# Mutating a minibinder against a Pseudarthrobacter S24/S26 family peptidase

Target peptidase: MIMFARVSTYRPGPGSSGAPSDETVKRVLGLPGCLGIYYLLGKDNKSLSITLWGDEEALAGSKQQADKIRAETSAEQHMQILGVEEFEVLTQQLAD

Starting minibinder, 83 residues: DRAAAEAVARAVAESADDATLLARLREIFGPPDEFSARTDFNGEAMYQAQYGDASVVIYVDRRRIAVFYVPRGETYEFESPAR

Predicted complex (target, then binder):
């Protein structure tokens, strides 16, 4: 059950797709308690990483590795980190 | 670069706060090509500085200052206790 999310917001640099590599996705999904990831590209050259966690301990325990992955990814893809925010998930529903 | 990574390590270990750390990084690398700073509503801060091909990301919270120095091909991680 997904209970928490961390949302990282970026501005991709020129030529960057704003999308993570398959390797980065695997690193994130390998963190203890990680339930999934969404990577979004918005208008106005902004992208979001949304990682999903089963409990607050998993969210908190992932912080150092998530911080490391974010620093590495932003450097490799020439992205500006615009913010990092954490949320409790109030409603989750995917259509069939 | 290992020599730069050692200088960053000393700067992290010796700096009492984020302002001092940023000043020392400027001494090591010169002025950054790009720089941004954010403070969230919890009082936590984040800095991102670009020095040529190297990136430095700094996270500051109540427990610690964490620094990620990302030169080409390598990541160095440093931490100091909160003040």
């Amino acid at each position: 059950m997904i209970m928490f999310a961390r949302v990282s917001t970026y501005r991709p640099g020129p030529g960057s797709s704003g999308a993570p590599s398959d390797e980065t996705v695997k690193r994130v999904l390998g963190l203890p308690g990680c339930l999934g990831i969404y990577y979004l590209l918005g208008k106005d050259n902004k992208s979001l990483s949304i990682t999903l966690w089963g409990d607050e301990e998993a969210l908190a325990g992932s912080k150092q590795q998530a911080d490391k992955i974010r620093a590495e990814t932003s450097a490799e893809q020439h992205m500006q980190i615009l913010g990092v925010e954490e949320f409790e998930v109030l409603t989750q529903q995917l259509a069939d | 670069d290992r020599a730069a990574a050692e200088a960053v390590a000393r700067a992290v270990a010796e700096s009492a706060d984020d302002a001092t750390l940023l000043a020392r990084l400027r001494e090591i690398f010169g002025p950054p090509d790009e720089f941004s700073a954010r403070t969230d509503f919890n009082g936590e801060a984040m800095y991102q500085a670009q020095y040529g091909d190297a990136s430095v990301v700094i996270y500051v919270d109540r427990r610690r200052i964490a620094v990620f120095y990302v030169p080409r091909g390598e990541t160095y991680e440093f931490e100091s206790p909160a003040r």

The site has two parts: a helical stretch of the target from K63 to A75, where charged and polar residues surround the small A71 and A75, and a strand region from M79 to E86.

The binder meets them with its own strands. Its V57, F68 and V70 gather around target A71, while its M46, Q48 and V57 touch target I81. Binder R38 and Q48 hydrogen bond to the target's strand backbone, and binder Y59, R64, T75 and E77 make polar contacts along the helix.

All structures here are predicted, and every change in binding is a computer model's judgment of the interface, with nothing measured. Each design is made from the incumbent, the best design so far. Residues belong to the binder unless labelled as the target's.

## Design 1

F to R at position 41 makes a far poorer predicted binder. F41 sits in a loop and has no consistent target contact, yet with arginine there the binder cannot be placed reliably. The contacts do not explain the loss.

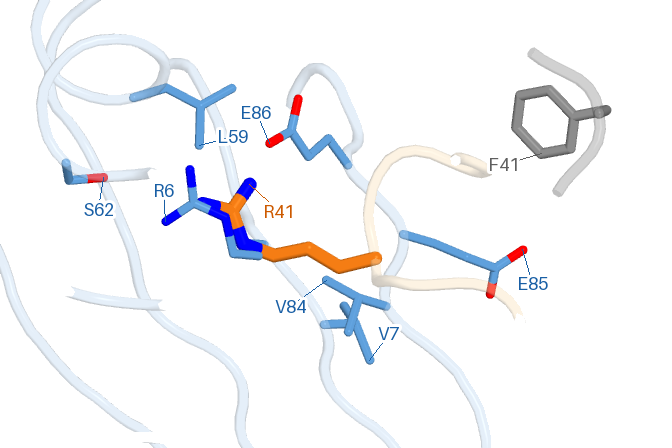
F to R at position 41, overlaid on the incumbent's pose, with the old side chain gray, the new one orange and target residues including R6, V84 and E86 blue. Here and below, any dashes link polar atoms that lie close in one sampled model; only those that persist from model to model count as bonds in the text.

## Design 2

This design combines F to G at position 41, S to I at position 55, R to E at position 64 and T to V at position 75. Computed binding goes down sharply.

In the incumbent, S55 touches target A75, R64 forms a salt bridge with target D67, and T75 hydrogen bonds to target E72. Glutamate would turn that salt bridge into a repulsion, and valine lacks threonine's hydroxyl. Either could matter, but there is no dependable complex to inspect, and F41 is gone as well.

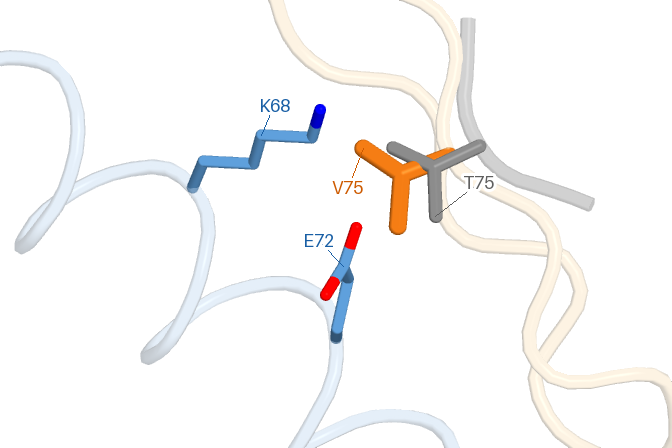
T to V at position 75, overlaid on the incumbent's pose beside target K68 and E72.

## Design 3

With D to N at position 61, computed binding drops steeply. D61, on strand 3, only grazes target K63, but the mutant's position on the target becomes uncertain. Removing a negative charge near that lysine may contribute, although so slight a contact is a thin explanation.

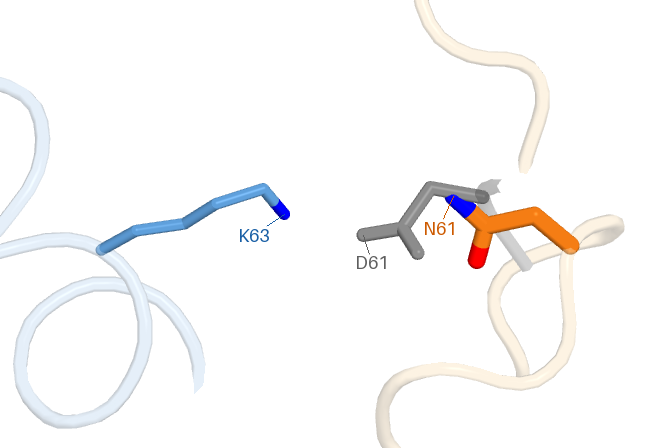
D to N at position 61, overlaid on the incumbent's pose beside target K63.

## Design 4

The mutations are D to A at position 40, Q to F at position 48, R to P at position 64 and E to F at position 79. The result is a much poorer predicted binder, with no trustworthy docking.

D40 and E79 are marginal contacts, whereas Q48 hydrogen bonds to target S74 and the backbone of target M79 and I81. A phenylalanine side chain can make none of those bonds. Proline removes the salt bridge to target D67 and generally suits strands poorly, so there are several plausible causes.

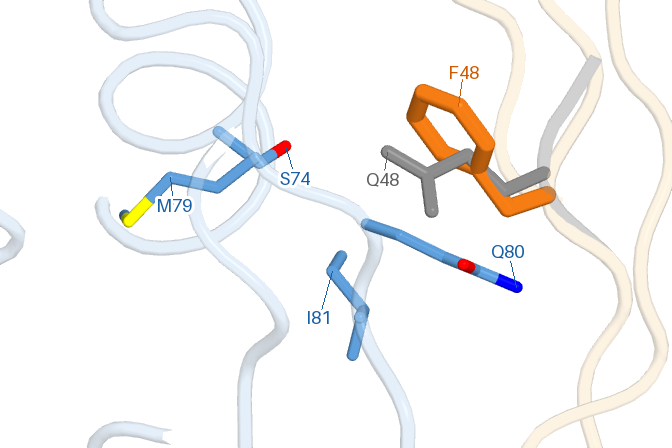
Q to F at position 48, overlaid on the incumbent's pose with target S74, M79, Q80 and I81.

## Design 5

Pairing F to M at position 68 with V to I at position 70 sends computed binding far down. Both sit on strand 4, where F68 lies against target D67, K68 and A71, and V70 against target A71 and A75. The mutant has no well-defined placement. A flexible methionine may cover the helix less well than a flat ring, but this design cannot separate the two mutations.

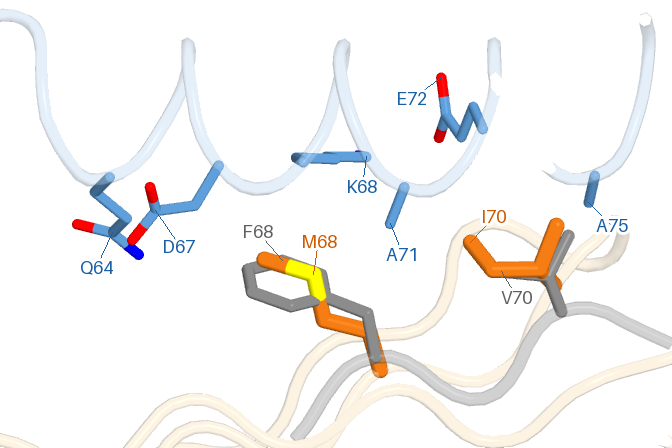
F to M at position 68 and V to I at position 70, with target D67, K68, A71 and A75.

## Design 6

Here the changes are F to M at position 41, D to A at position 61, F to M at position 68 and T to S at position 75. This is a far poorer predicted binder, and its contacts cannot be assigned.

Serine keeps a hydroxyl but offers target E72 less surface than threonine. The design also gives up the F68 ring, along with F41 and D61, each already sensitive to a single mutation. The starting design remains the incumbent.

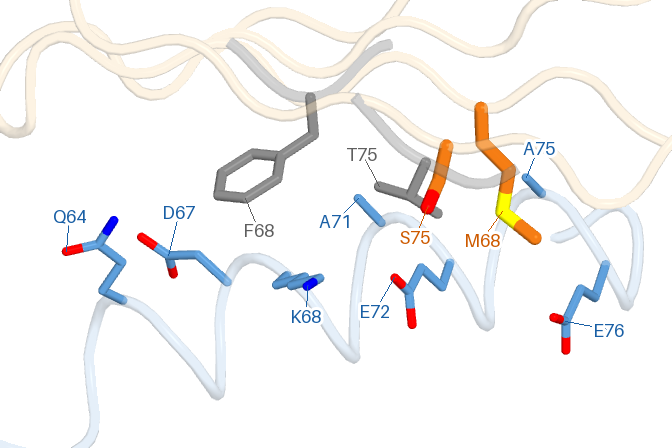
F to M at position 68 and T to S at position 75, overlaid on the incumbent's pose near target D67, K68, A71 and E72.

## Design 7

P to V at position 71 gives a better predicted binder, which becomes the incumbent. Neither residue holds a contact with the target, but neighboring V70 now reaches target E72. Valine favors strands and restores the backbone NH that proline lacks, so the gain may come from a more regular strand 4.

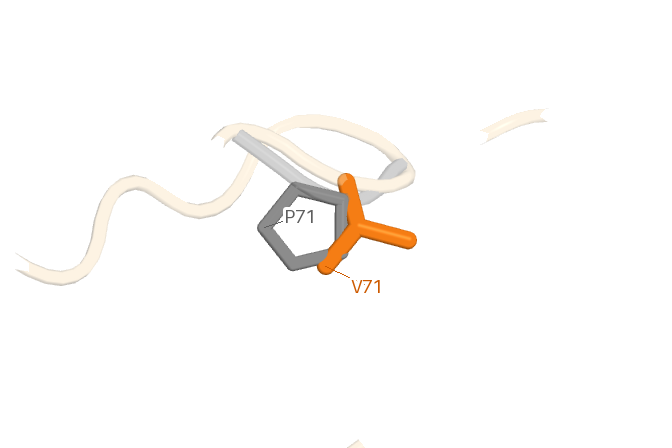
P to V at position 71, with no target residue near enough to draw.

## Design 8

After A to L at position 4 and S to T at position 55, computed binding is essentially unchanged. Position 4, in helix 1, is off the interface. Threonine's extra methyl firms up a glancing contact with target A75. Elsewhere, S36 gains a hydrogen bond to target Q80 while Q48 loses one to target S74, so the effects may cancel. Neither mutation is kept.

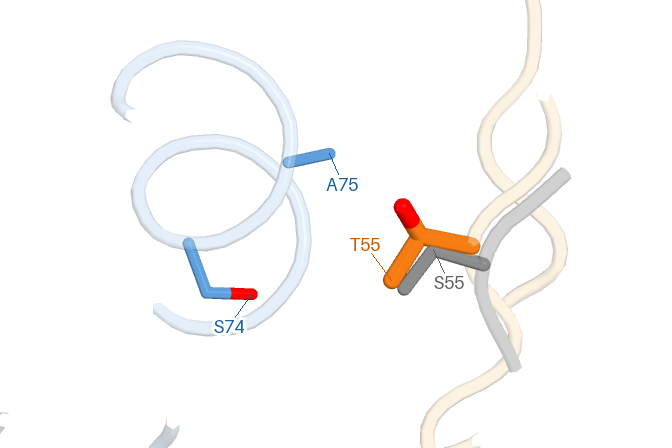
S to T at position 55, beside target S74 and A75.

## Design 9

With S to H at position 36 and A to L at position 66, computed binding goes up, and both are carried forward.

On strand 1, H36 keeps serine's contact with target Q80 and adds a hydrogen bond to it. On strand 4, L66 reaches target Q64, which alanine did not. Both larger side chains appear to close gaps, together outweighing a lost salt bridge between E77 and target K68. Their separate contributions are unknown.

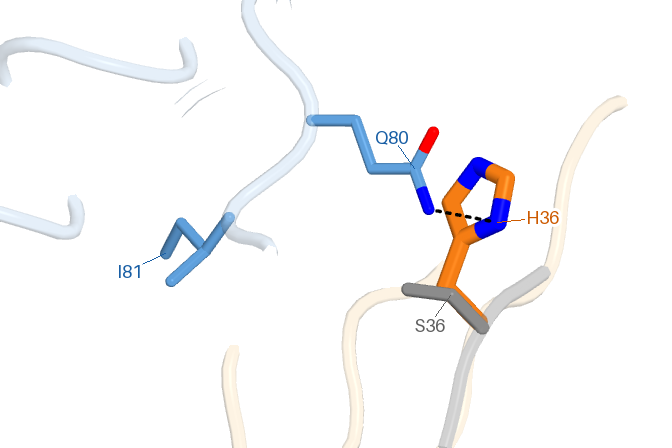
S to H at position 36, beside target Q80 and I81.

## Design 10

This design carries A to E at position 3, V to F at position 57, R to E at position 62 and V to I at position 70. It is a better predicted binder and takes over as incumbent with all four.

Positions 3 and 62 have no lasting target contact, and I70 touches the same target residues as valine did. The clearest change is on strand 3, where F57 keeps target A71 and I81 and adds target S74 and A75. A broad ring plausibly suits the space beside these small helix residues, though its effect is not isolated.

E77 also regains its salt bridge with target K68. On the other hand, Y59 loses hydrogen bonds to target D67 and R70, Q48 stops resting against target I81, and E44 approaches the like-charged target D67. Since isoleucine is tolerated here, methionine becomes the likelier problem in design 5.

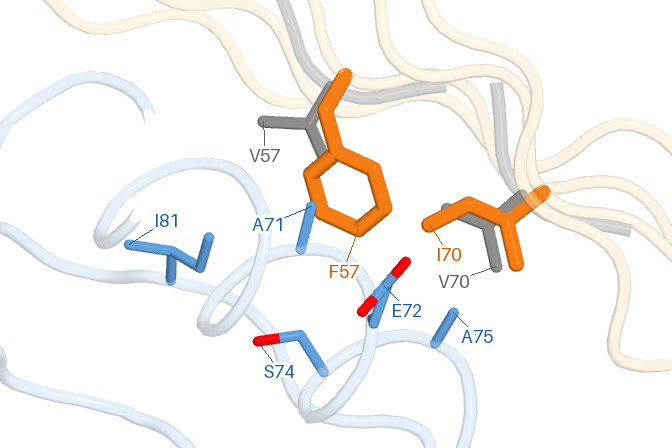
V to F at position 57 and V to I at position 70, with target A71, E72, S74, A75 and I81.

## Design 11

The mutations are M to L at position 46, F to W at position 57, Y to N at position 59 and T to L at position 75. Computed binding falls a long way, and no convincing complex emerges.

All four alter existing contacts, including M46 with target I81 and Y59 with target D67. Tryptophan may be too bulky for the space F57 fills, asparagine is much shorter than tyrosine, and leucine cannot keep threonine's hydrogen bond to target E72.

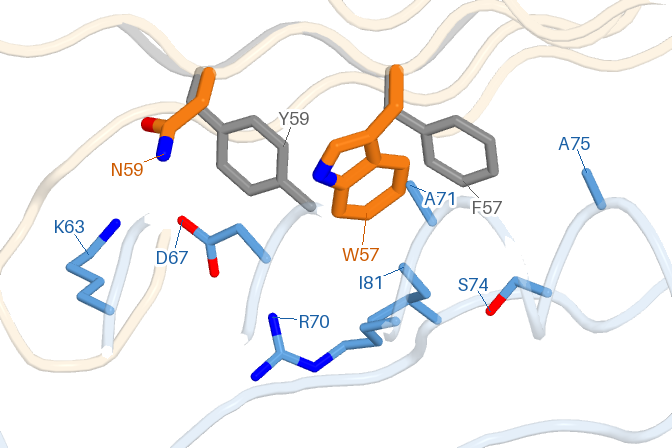
F to W at position 57 and Y to N at position 59, overlaid on the incumbent's pose near target D67, A71, S74 and I81.

## Design 12

Combining D to W at position 40, F to Q at position 57, Y to K at position 59 and L to S at position 66 yields a much poorer predicted binder.

Some of the new contacts look attractive. W40 lies along target I81 through V84 and hydrogen bonds to that strand's backbone, and Q57 hydrogen bonds to target S74 and the target A71 backbone. However, position 57 loses target A75 and I81, K59 trades contact with target D67 for a like charge near target K63, and S66 no longer reaches target Q64. The bond from H36 to target Q80 and a salt bridge from E44 to target K63 also disappear. The new hydrogen bonds apparently cannot offset those losses.

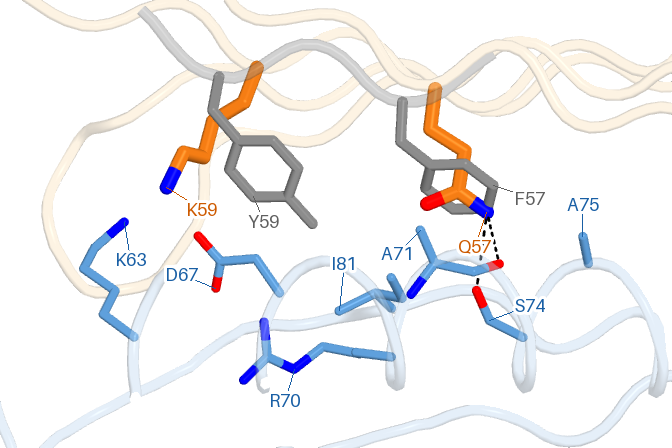
F to Q at position 57 and Y to K at position 59, with target K63, D67, A71 and S74.

## Design 13

With D to I at position 40, F to L at position 57, L to Q at position 66 and E to Q at position 79, computed binding goes down.

Contact with the target's strand grows: I40 touches target V84, and F41 forms a backbone hydrogen bond with that residue and meets target E86. Contact with the helix shrinks: L57 misses target S74 and A75, Q66 and Q79 lose target Q64, and E77 loses its hydrogen bond there too. This suggests that the helix contacts are worth more than the added strand contacts.

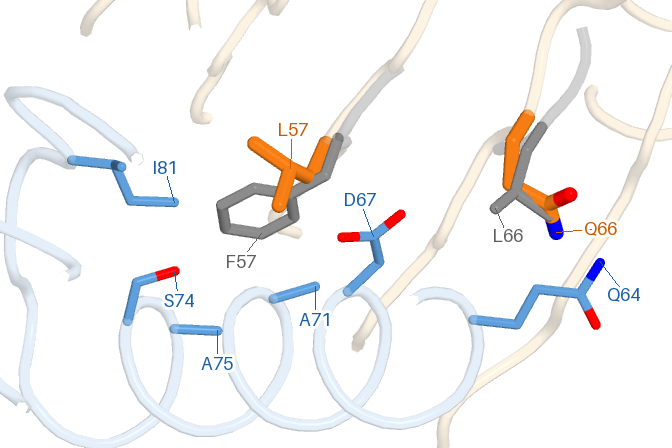
F to L at position 57 and L to Q at position 66, with target Q64, A71, S74, A75 and I81.

## Design 14

This design has A to R at position 13, F to V at position 57, Y to F at position 59 and I to F at position 70. It is a far poorer predicted binder.

Position 13 is off the interface. V57 touches only target A71, F59 keeps target D67 and adds target A71, and F70 meets the same residues as isoleucine. M46 and Q48 gain strand contacts, but L66 loses target Q64 and T75 its hydrogen bond to target E72. Phenylalanines at nearby positions seem not to substitute for the one at 57.

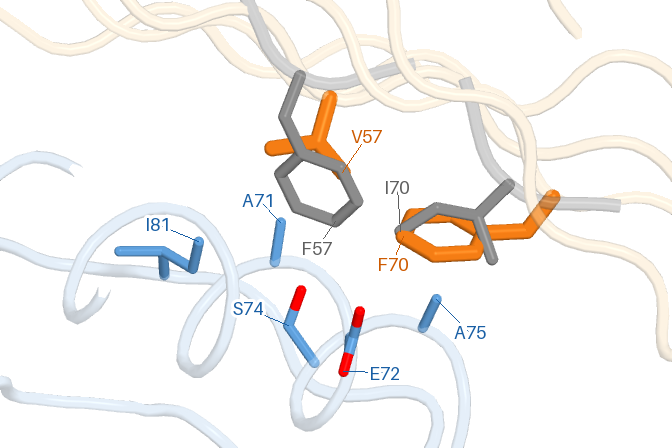
F to V at position 57 and I to F at position 70, with target A71, E72, S74, A75 and I81.

## Design 15

R to T at position 38 plus S to T at position 55 lowers computed binding. The incumbent's R38 rests against target G83, and the shorter threonine exchanges that contact for a hydrogen bond to the target L82 backbone. Position 55 only skims target A75 either way. Because T55 was part of the neutral design 8, position 38 is the likelier cause.

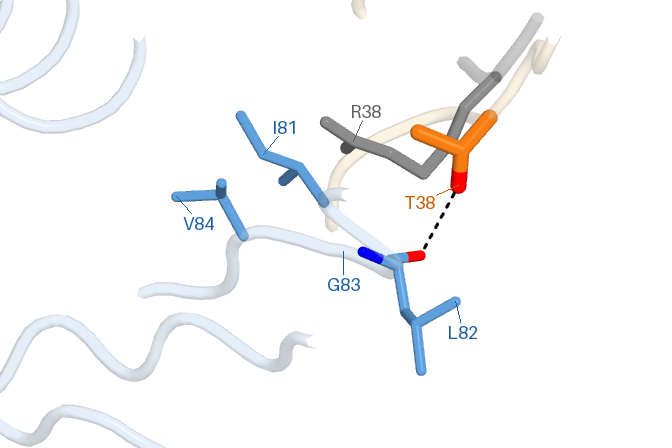
R to T at position 38, beside target I81, L82, G83 and V84.

## Design 16

L to V at position 21 with R to T at position 38 gives a poorer predicted binder. Position 21, in helix 2, makes no regular target contact, and T38 makes the same exchange as before. Y59 recovers its hydrogen bonds and R64 its salt bridge to target D67, without rescuing the design. Two losses sharing T38 suggest that arginine's longer side chain fits better here, although neither tests it alone.

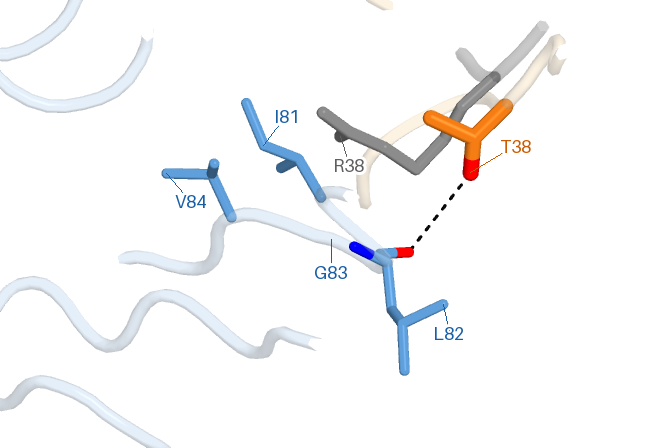
R to T at position 38, with target residues I81 through V84.

## What the predictions favor

The best overall is design 10, a far better predicted binder than the start, with a confidently modelled interface. It carries V71 from design 7, H36 and L66 from design 9, and its own E3, F57, E62 and I70.

Final sequence: DREAAEAVARAVAESADDATLLARLREIFGPPDEFHARTDFNGEAMYQAQYGDASVFIYVDERRILVFYIVRGETYEFESPAR

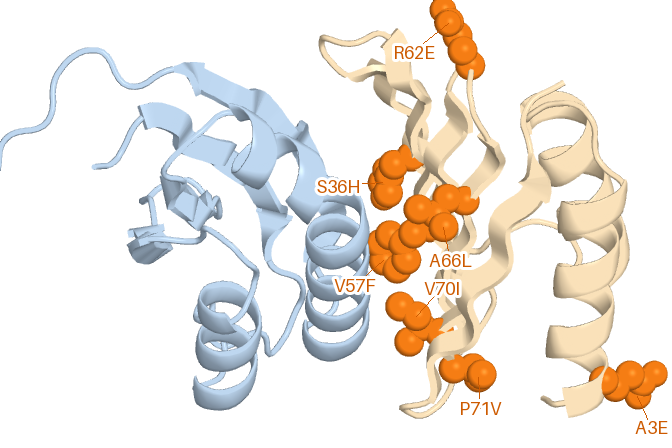
The final complex, with the target pale blue, the binder pale orange and side chains that differ from the start as orange spheres.

The predictions favor a hydrophobic strand surface over target A71, A75 and I81. That means phenylalanine at 57 spanning helix and strand, phenylalanine at 68 along the helix, a branched aliphatic residue at 70 and methionine at 46. Y59 and L66 extend the cover to target D67 and Q64, and valine is preferred to proline at 71.

Around this center, the best model places matched polar groups: Q48 with the backbone of target M79 and I81, H36 with target Q80, T75 with target E72, E77 and E79 with target Q64, and E44 and E77 opposite target K63 and K68, respectively.

The predictions argue against resizing F57, replacing the F68 ring, shortening R38 or trading helix contacts for strand contacts, though these lessons all come from combined mutations. They also favor keeping F41 and D61, where single mutations sharply reduce computed binding despite little direct contact with the target.